# Designing a nanobody against a bacterial pleckstrin homology protein

Our target was a bacterial pleckstrin homology domain-containing protein from Rhodoluna.

Target sequence: MAQIELTQTHMLIKLTRGEKIFGLHGDFKIPAALIRGAEVADKDVWKTFGLRLPGTSIPTLLAYGSYLRFGKTGGWTFALWRSNQPAITLTLATSATQRYKRLVISTDNAQALADEINDALVAC

Starting nanobody, numbered sequentially rather than by an antibody scheme: EVQLVESGGGLVQAGESLRLSCAASGSSSSPSYWGWYRQPPGKQREGVAAIWLATFIRYAESVKGRFAISKANAKNTVYLQMNSLRPEDTAVYYCKVSYNFVPYWGQGTQVTVSS

Modelled complex:
């Protein structure tokens, strides 16, 4: 399973070897300043991913790879999602070196991570 | 194990300042999250200020420019400097720390701001 770790300035998302191969992406190193929100993903979140680029998916069961949505609310999504596990949806700002607006990552600690990130964002 | 000791609360006049402290003990690792929350009388607990990781500092809109959060890693302590206090800042103030996604809460300290 992907491992989500916190350093002093970044969130690291460490993919397994298989996840890198089937998702066609390496690990993520995300500055805390780029994180805009987090929530536990709905079990139907895969329906929102959009156009699939090269990657691996089995409809309703798993989605590994990059997806592109068009329109005003569109942008790039990276999914590392399995239907039988909890997932976190991370909303990100983009930069010159980081194109994804959204990451959807299956993880056992989705609720705890979402809670910590939302507390850190103290936007309300 | 992990224990949080809050201090620095009390009764002050509007416009005055207080500094809250929260000392953490009982863990060999550094927290990923330091936060201050408050619960005004008859209301739900709300976030006030947070340090996430080493550099990400956020404030509730109602306290921006008046409150400052800081930490002293050598003392494993987080501070909340509260300036220009208003009666609506009256609340029980809690600190919260997280060690690798596991949250811990302090017992709370009362801050009362009289007009």
């Amino acid at each position: 399973m992907a491992q989500i770790e916190l350093t002093q300035t970044h969130m690291l998302i460490k993919l397994t070897r298989g996840e890198k191969i089937f998702g066609l992406h390496g690990d993520f190193k995300i500055p805390a300043a780029l994180i805009r929100g987090a929530e536990v993903a709905d079990k139907d979140v895969w329906k929102t991913f959009g156009l699939r680029l090269p990657g691996t998916s089995i409809p309703t069961l798993l989605a590994y790879g990059s997806y592109l949505r068009f329109g005003k609310t569109g942008g790039w999504t990276f999914a590392l999602w399995r239907s039988n596990q909890p997932a976190i949806t991370l909303t990100l700002a983009t930069s010159a070196t980081q194109r994804y607006k959204r990451l959807v990552i299956s993880t056992d600690n989705a609720q705890a991570l979402a809670d910590e990130i939302n507390d850190a964002l103290v936007a309300c | 194990e992990v224990q949080l000791v809050e201090s620095g609360g009390g009764l002050v006049q509007a416009g005055e300042s207080l500094r809250l402290s929260c000392a953490a003990s009982g863990s060999s690792s550094s927290p990923s999250y330091w936060g201050w929350y408050r619960q005004p009388p008859g209301k739900q607990r709300e976030g006030v200020a947070a340090i996430w990781l080493a550099t990400f500092i956020r404030y509730a809109e109602s306290v921006k420019g008046r409150f400052a959060i800081s930490k002293a890693n050598a003392k494993n302590t987080v501070y909340l400097q509260m300036n220009s206090l208003r009666p609506e800042d009256t609340a029980v103030y809690y600190c919260k720390v997280s060690y690798n996604f596991v949250p811990y809460w302090g017992q709370g300290t009362q801050v009362t701001v009289s007009s």

Every structure and binding effect described here came from a prediction model, and none from the bench.

## 1. p.Leu53Phe

We began in the binder's CDR2, where Leu53 lay against target Leu6, Gln8 and Thr9, at a strand and its adjoining loop. For p.Leu53Phe, the model expected binding to fall.

The mutant could not be placed reliably, so we kept the starting design as the parent. Phenylalanine is hydrophobic like leucine, but its rigid ring may have been hard to accommodate in this particular parent.

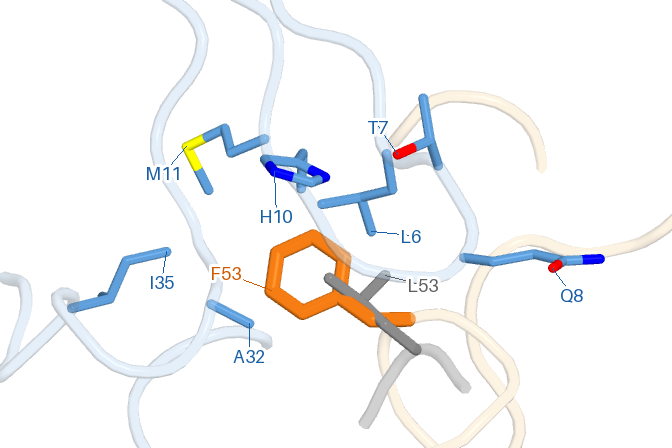
Here is p.Leu53Phe near target Leu6, Gln8 and Met11, with the old side chain gray, the new one orange and target residues blue. Dashes in these pictures mark polar contacts in a single prediction; the discussion ignores those that don't recur across predictions.

## 2. p.Ala50Gln

Binder Ala50, also in CDR2, only grazed target Asp119, Ala120 and Val122, around the end of a helix. The bottom line on p.Ala50Gln was poorer predicted binding.

No trustworthy complex emerged, and the parent stayed. Perhaps the flexible glutamine found no hydrogen bond to repay the cost of burying its amide.

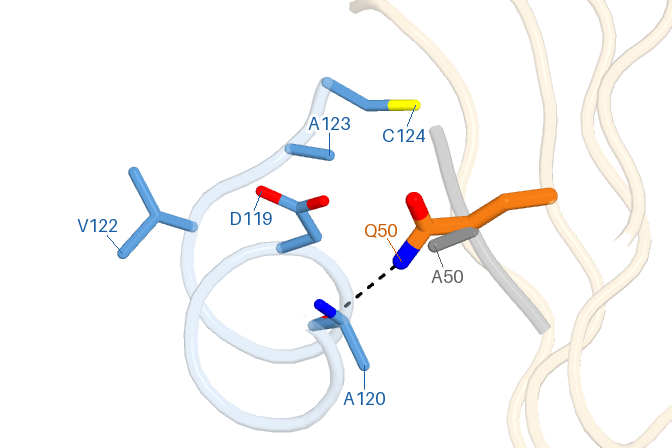
This view shows p.Ala50Gln with target Asp119, Ala120 and Val122.

## 3. p.Leu53Gln + p.Tyr59Trp

In CDR2, Leu53 rested on target Leu6, Gln8 and Thr9, while binder Tyr59 brushed target Val122. The pair rendered the nanobody much less potent at binding, as modelled.

Its placement was uncertain, and we kept neither mutation. Losing a nonpolar contact at 53 was a plausible cause, though the bulkier tryptophan could also have mattered.

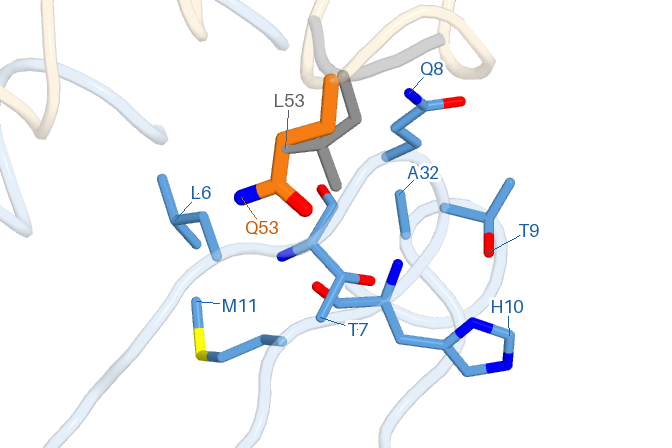
The p.Leu53Gln change is laid onto the parent's pose beside target Leu6, Gln8 and Thr9.

## 4. p.Phe101Gly

Over in CDR3, binder Phe101 leaned on target Leu6 and the helix residues Leu113 and Glu116. The predicted change in binding for p.Phe101Gly was an increase, and this mutant became the parent.

Gly101 hydrogen-bonded to target Glu116 through its backbone. Binder Ser32 and Trp52 gained contacts with target Leu6 and Leu121, respectively, and binder Lys71 bonded to target Gln8. Meanwhile, binder Tyr37 lost its hydrogen bond to target Asp119, and binder Leu53 left target Leu6. Removing the ring probably let the nanobody settle differently against the helix.

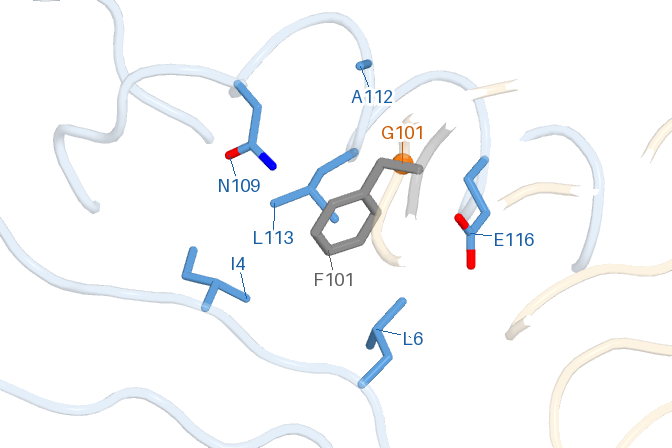
Here p.Phe101Gly appears with target Leu6, Leu113 and Glu116.

## 5. p.Ser32Pro + p.Tyr33Arg + p.Ser98Val

All three binder residues met target Glu116. In CDR1, Ser32 hydrogen-bonded to it and touched target Leu6, while Tyr33 also covered target Asp119 and Ala120. Ser98 reached it from CDR3. The model marked this combination as strongly affinity-reducing.

It gave no dependable pose and was dropped. Arginine might seem suited to an acidic helix, but the mutant also lost an aromatic face and Ser32's hydrogen-bonding hydroxyl, and we could not separate these effects.

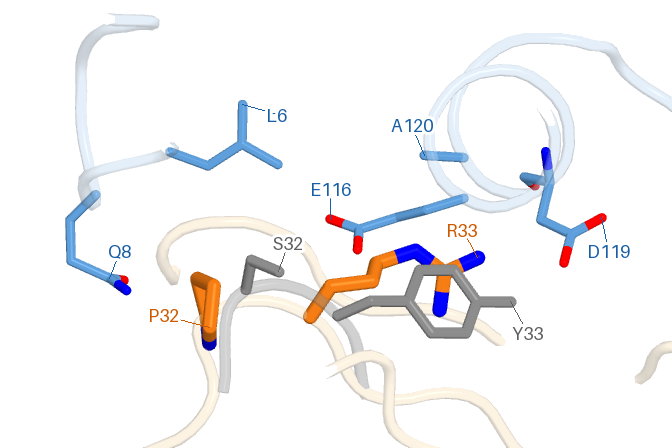
The p.Ser32Pro + p.Tyr33Arg changes are overlaid on the parent's pose near target Leu6, Glu116 and Asp119.

## 6. p.Tyr33Lys + p.Leu53Arg

Binder Tyr33 lay over target Glu116, Asp119 and Ala120, and binder Leu53 now touched target Gln8. With these two mutations, predicted affinity fell sharply.

The model found no convincing arrangement, so the parent stood. Both positions may have needed nonpolar surface more than a flexible positive charge, though either mutation could have caused the loss.

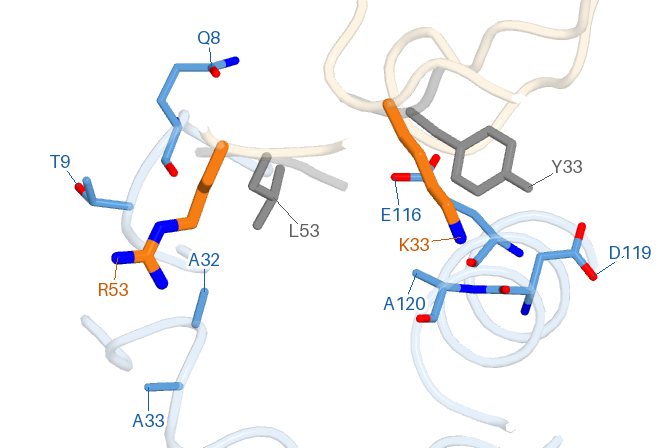
On the parent's pose, p.Tyr33Lys + p.Leu53Arg is drawn with target Gln8, Glu116 and Asp119.

## 7. p.Trp52Lys + p.Leu53Gln + p.Phe56Leu

In CDR2, Trp52 nestled among target Leu6, Ile35, Glu116, Ile117, Ala120 and Leu121, and hydrogen-bonded to Glu116. Binder Leu53 touched target Gln8, and binder Phe56 touched target Leu121. For this trio, the model expected binding to drop steeply.

We had no reliable complex and kept the parent. Putting lysine into the tryptophan's largely hydrophobic pocket was the obvious suspect, although it was never tested alone.

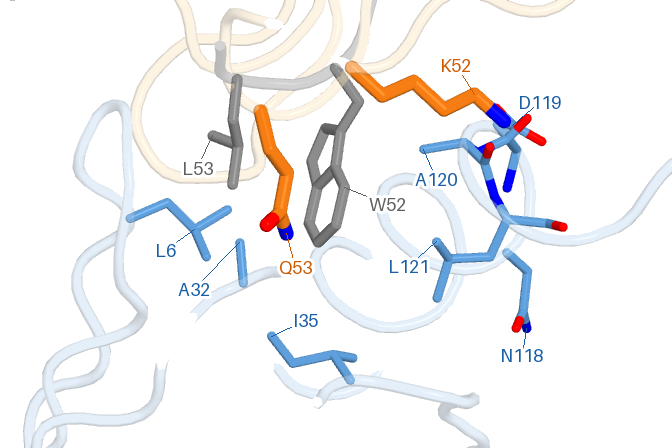
The p.Trp52Lys + p.Leu53Gln changes are superimposed on the parent's pose near target Leu6, Ile35 and Leu121.

## 8. p.Ala54Tyr + p.Asn100Val

Ala54, in CDR2, sat against target Gln8, and their backbones shared a hydrogen bond. Asn100, in CDR3, touched target Glu5, bonded to the backbone of target Leu6, and used its own backbone to bond to target Asn109. The upshot was far poorer predicted binding.

The docking was unresolved, and we moved on without either mutation. Valine's side chain cannot hydrogen-bond, and tyrosine may have crowded the close backbone pairing.

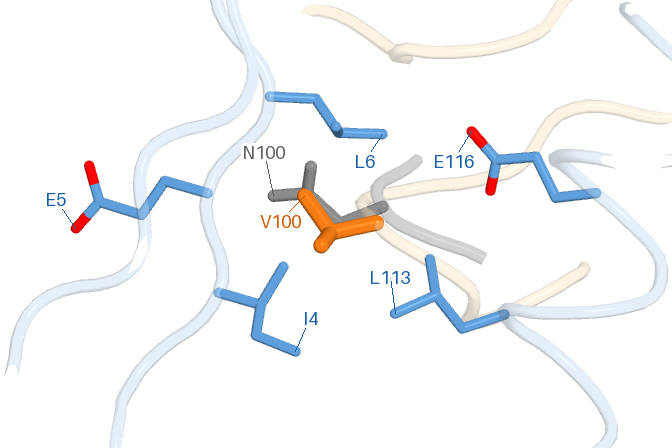
This close-up shows p.Asn100Val with target Glu5, Leu6 and Leu113.

## 9. p.Leu53Phe

This mutation returned in the parent carrying Gly101, where binder Leu53 rested on target Gln8. In the prediction, p.Leu53Phe left the nanobody much less able to bind.

Again there was no credible pose, and the parent stayed. The contacts offered no explanation, but Gly101 was evidently not enough to make the ring favorable.

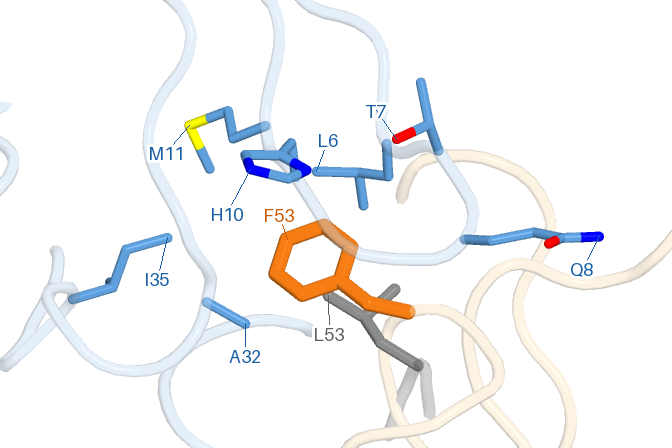
Here p.Leu53Phe is drawn among target Leu6, Gln8, Met11 and Ala32.

## 10. p.Ser30Pro + p.Pro31Phe + p.Leu53Gly

Binder Ser30 and Pro31, in CDR1, skimmed target Gln8, which binder Leu53 contacted more fully. The computed change in binding was a large decrease.

The mutant had no well-defined position and was set aside. Shifting a proline could have reshaped CDR1, while glycine removed the side chain at 53 altogether.

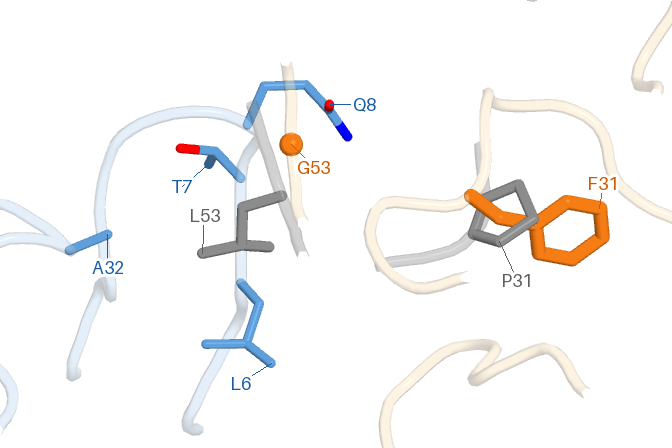
The p.Pro31Phe + p.Leu53Gly changes are mapped onto the parent's pose beside target Leu6, Thr7 and Gln8.

## 11. p.Arg58Leu + p.Ser98Ala

Arg58, in CDR2, hydrogen-bonded to the backbone of target Ala120, and binder Ser98 touched target Glu116. We could label this pair strongly affinity-reducing in the model.

With no secure pose to inspect, we kept the parent. Helix ends expose backbone carbonyls that arginine can engage and leucine cannot, although losing the serine hydroxyl may also have contributed.

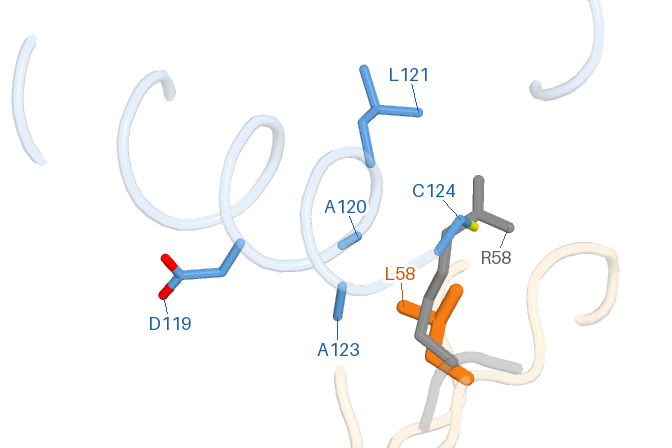
This view places p.Arg58Leu beside target Ala120, Leu121 and Cys124.

## 12. p.Thr55Gln + p.Arg58Tyr

In CDR2, Thr55 lightly touched target Gln8 and Ala32, while binder Arg58 bonded to the backbone of target Ala120. When the binder was modified at these positions, its predicted affinity plunged.

The complex was again uncertain, and the parent remained. Both mutants lacking Arg58 had fared badly, suggesting that its reach and hydrogen bonding mattered, but each carried a second mutation.

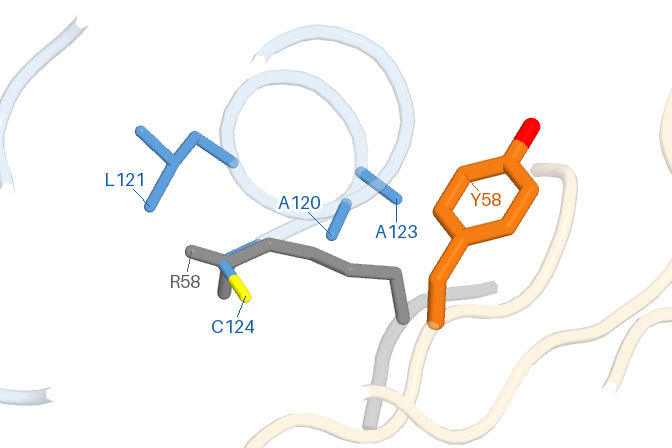
Here p.Arg58Tyr is shown with target Ala120, Leu121 and Ala123.

## 13. p.Pro31Gln + p.Tyr33Ala + p.Trp52Asp

Binder Pro31 grazed target Gln8, and binder Tyr33 covered target Glu116, Asp119 and Ala120. Binder Trp52 filled the neighboring hydrophobic pocket and bonded to target Glu116. The model expected binding to fall a long way.

It could not settle on a pose, and we discarded the mutant. Removing both aromatic side chains and bringing a negative charge near target Glu116 could each have hurt.

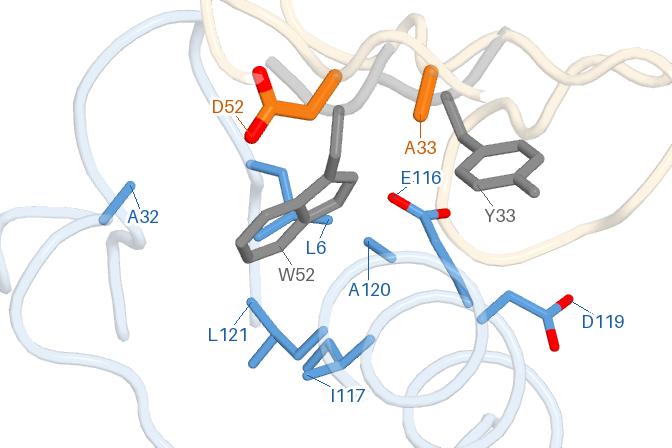
The p.Tyr33Ala + p.Trp52Asp changes are laid onto the parent's pose near target Glu116, Ile117 and Ala120.

## 14. p.Tyr33Phe + p.Leu53Phe

Binder Tyr33 still lay on target Glu116, Asp119 and Ala120, and binder Leu53 on target Gln8. The bottom line was improved predicted binding, and we had a new parent.

Phe33 retained target Glu116 and Ala120 but let go of Asp119. Phe53 spread across target Leu6, Thr7, Thr9, His10, Met11 and Ala32. Binder Ser30 gained target Gln8, Trp52 gained target Ala32, and Arg58 bonded to the backbone of target Leu121. Binder Trp52 lost its packing against target Glu116, Ala54 its packing against target Gln8, and Lys71 its bond to that glutamine.

Remember that p.Leu53Phe alone had scored far worse on this same parent. Removing the hydroxyl at 33 therefore made the difference, perhaps by allowing a shift that seated the ring at 53. We never saw p.Tyr33Phe on its own.

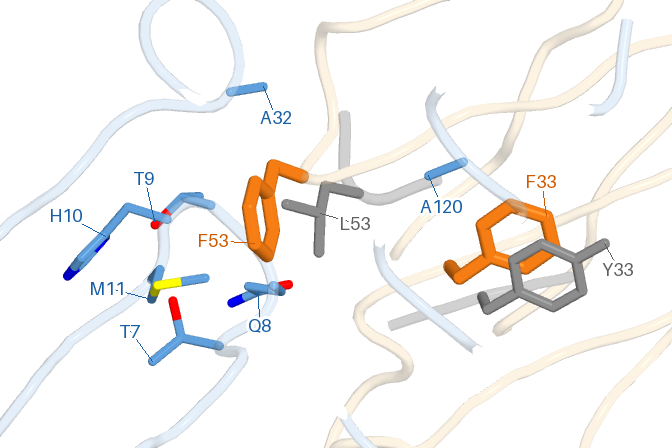
This close-up shows p.Tyr33Phe + p.Leu53Phe with target Thr9, Met11, Ala32 and Ala120.

## 15. p.Ser30Arg + p.Phe56Tyr

Ser30, in CDR1, touched target Gln8, and Phe56, in CDR2, rested on target Ala32 and Leu121. The pair made the nanobody neither appreciably more nor less potent at binding, according to the model.

Arg30 and Tyr56 kept the same partners, and we kept the parent. Apparently the ring did the work at 56, and neither the added hydroxyl nor the charge at 30 found a new interaction.

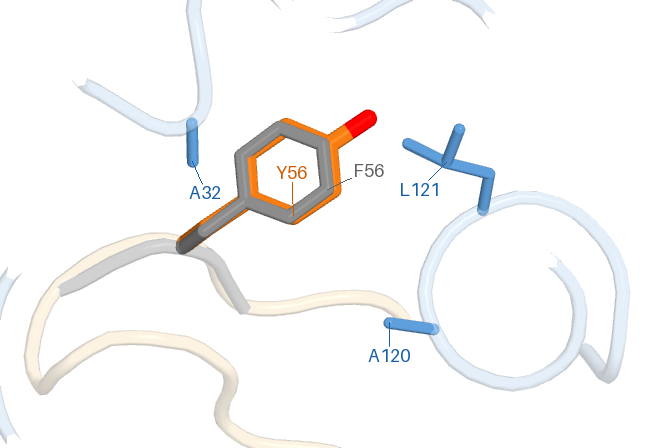
Here p.Phe56Tyr appears with target Ala32, Ala120 and Leu121.

## 16. p.Ser30Arg + p.Ala50His + p.Phe56Tyr

Binder Ser30 and Phe56 had the contacts we just saw, while binder Ala50 only brushed target Cys124. The predicted change in binding was an increase, and all three mutations were carried forward.

Arg30 and Tyr56 again kept their partners. His50 lay against target Ala120 and hydrogen-bonded to its backbone, and binder Ala60 took over from Arg58 in contacting target Cys124. Since only His50 distinguished this mutant from the previous one, it earned the credit in this setting. Its compact ring may have positioned a donor better than glutamine had, though that earlier test used a different parent.

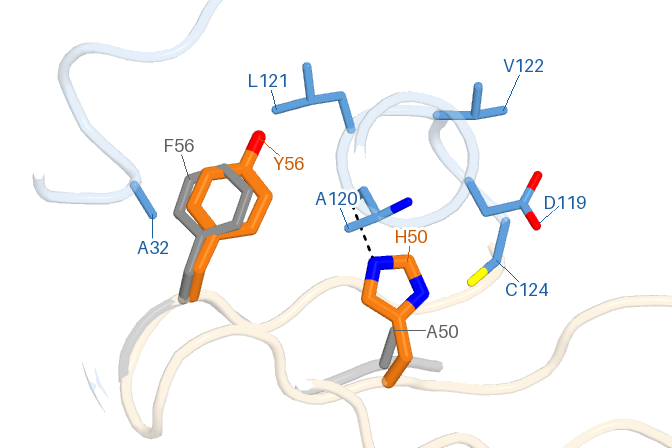
This view shows p.Ala50His + p.Phe56Tyr with target Ala32, Ala120 and Leu121.

## What the predictions favored

The best design carried p.Ser30Arg + p.Tyr33Phe + p.Ala50His + p.Leu53Phe + p.Phe56Tyr + p.Phe101Gly. It was predicted to bind far better than the start, with moderate confidence in its interface.

Final sequence: EVQLVESGGGLVQAGESLRLSCAASGSSSRPSFWGWYRQPPGKQREGVAHIWFATYIRYAESVKGRFAISKANAKNTVYLQMNSLRPEDTAVYYCKVSYNGVPYWGQGTQVTVSS

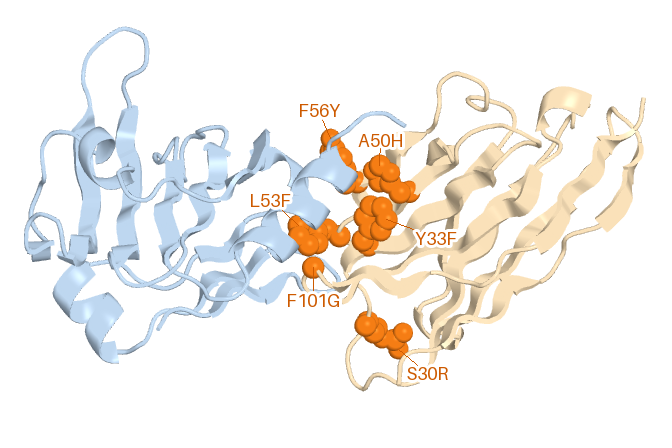
The whole final complex shows the target in pale blue, the binder in pale orange and the changed side chains as orange spheres.

So what did this target want? The predictions favored aromatic side chains on its nonpolar surface. Binder Trp52 sat among target Ala32, Ile35, Ile117, Ala120 and Leu121, flanked by phenylalanine or tyrosine at 56. Binder Phe53 covered the target from Leu6 to Met11, but was favorable only alongside Phe33.

Around that core, they favored well-placed polar groups. Binder His50 and Arg58 engaged backbone at the end of the target helix, Ser32 and Trp52 bonded to target Glu116, and Lys96, never mutated, formed a salt bridge with target Asp119. Binder Ala54 and Asn100 held the backbone of target Gln8 and Leu6. At binder position 101, glycine and its backbone bond were preferred to a bulky ring.

The predictions argued against charged or small replacements at binder positions 33, 52 and 53, and against giving up Arg58 or Asn100, though those warnings all came from combined mutations. They also favored judging positions 33 and 53 together, because the same ring fared very differently depending on its partner.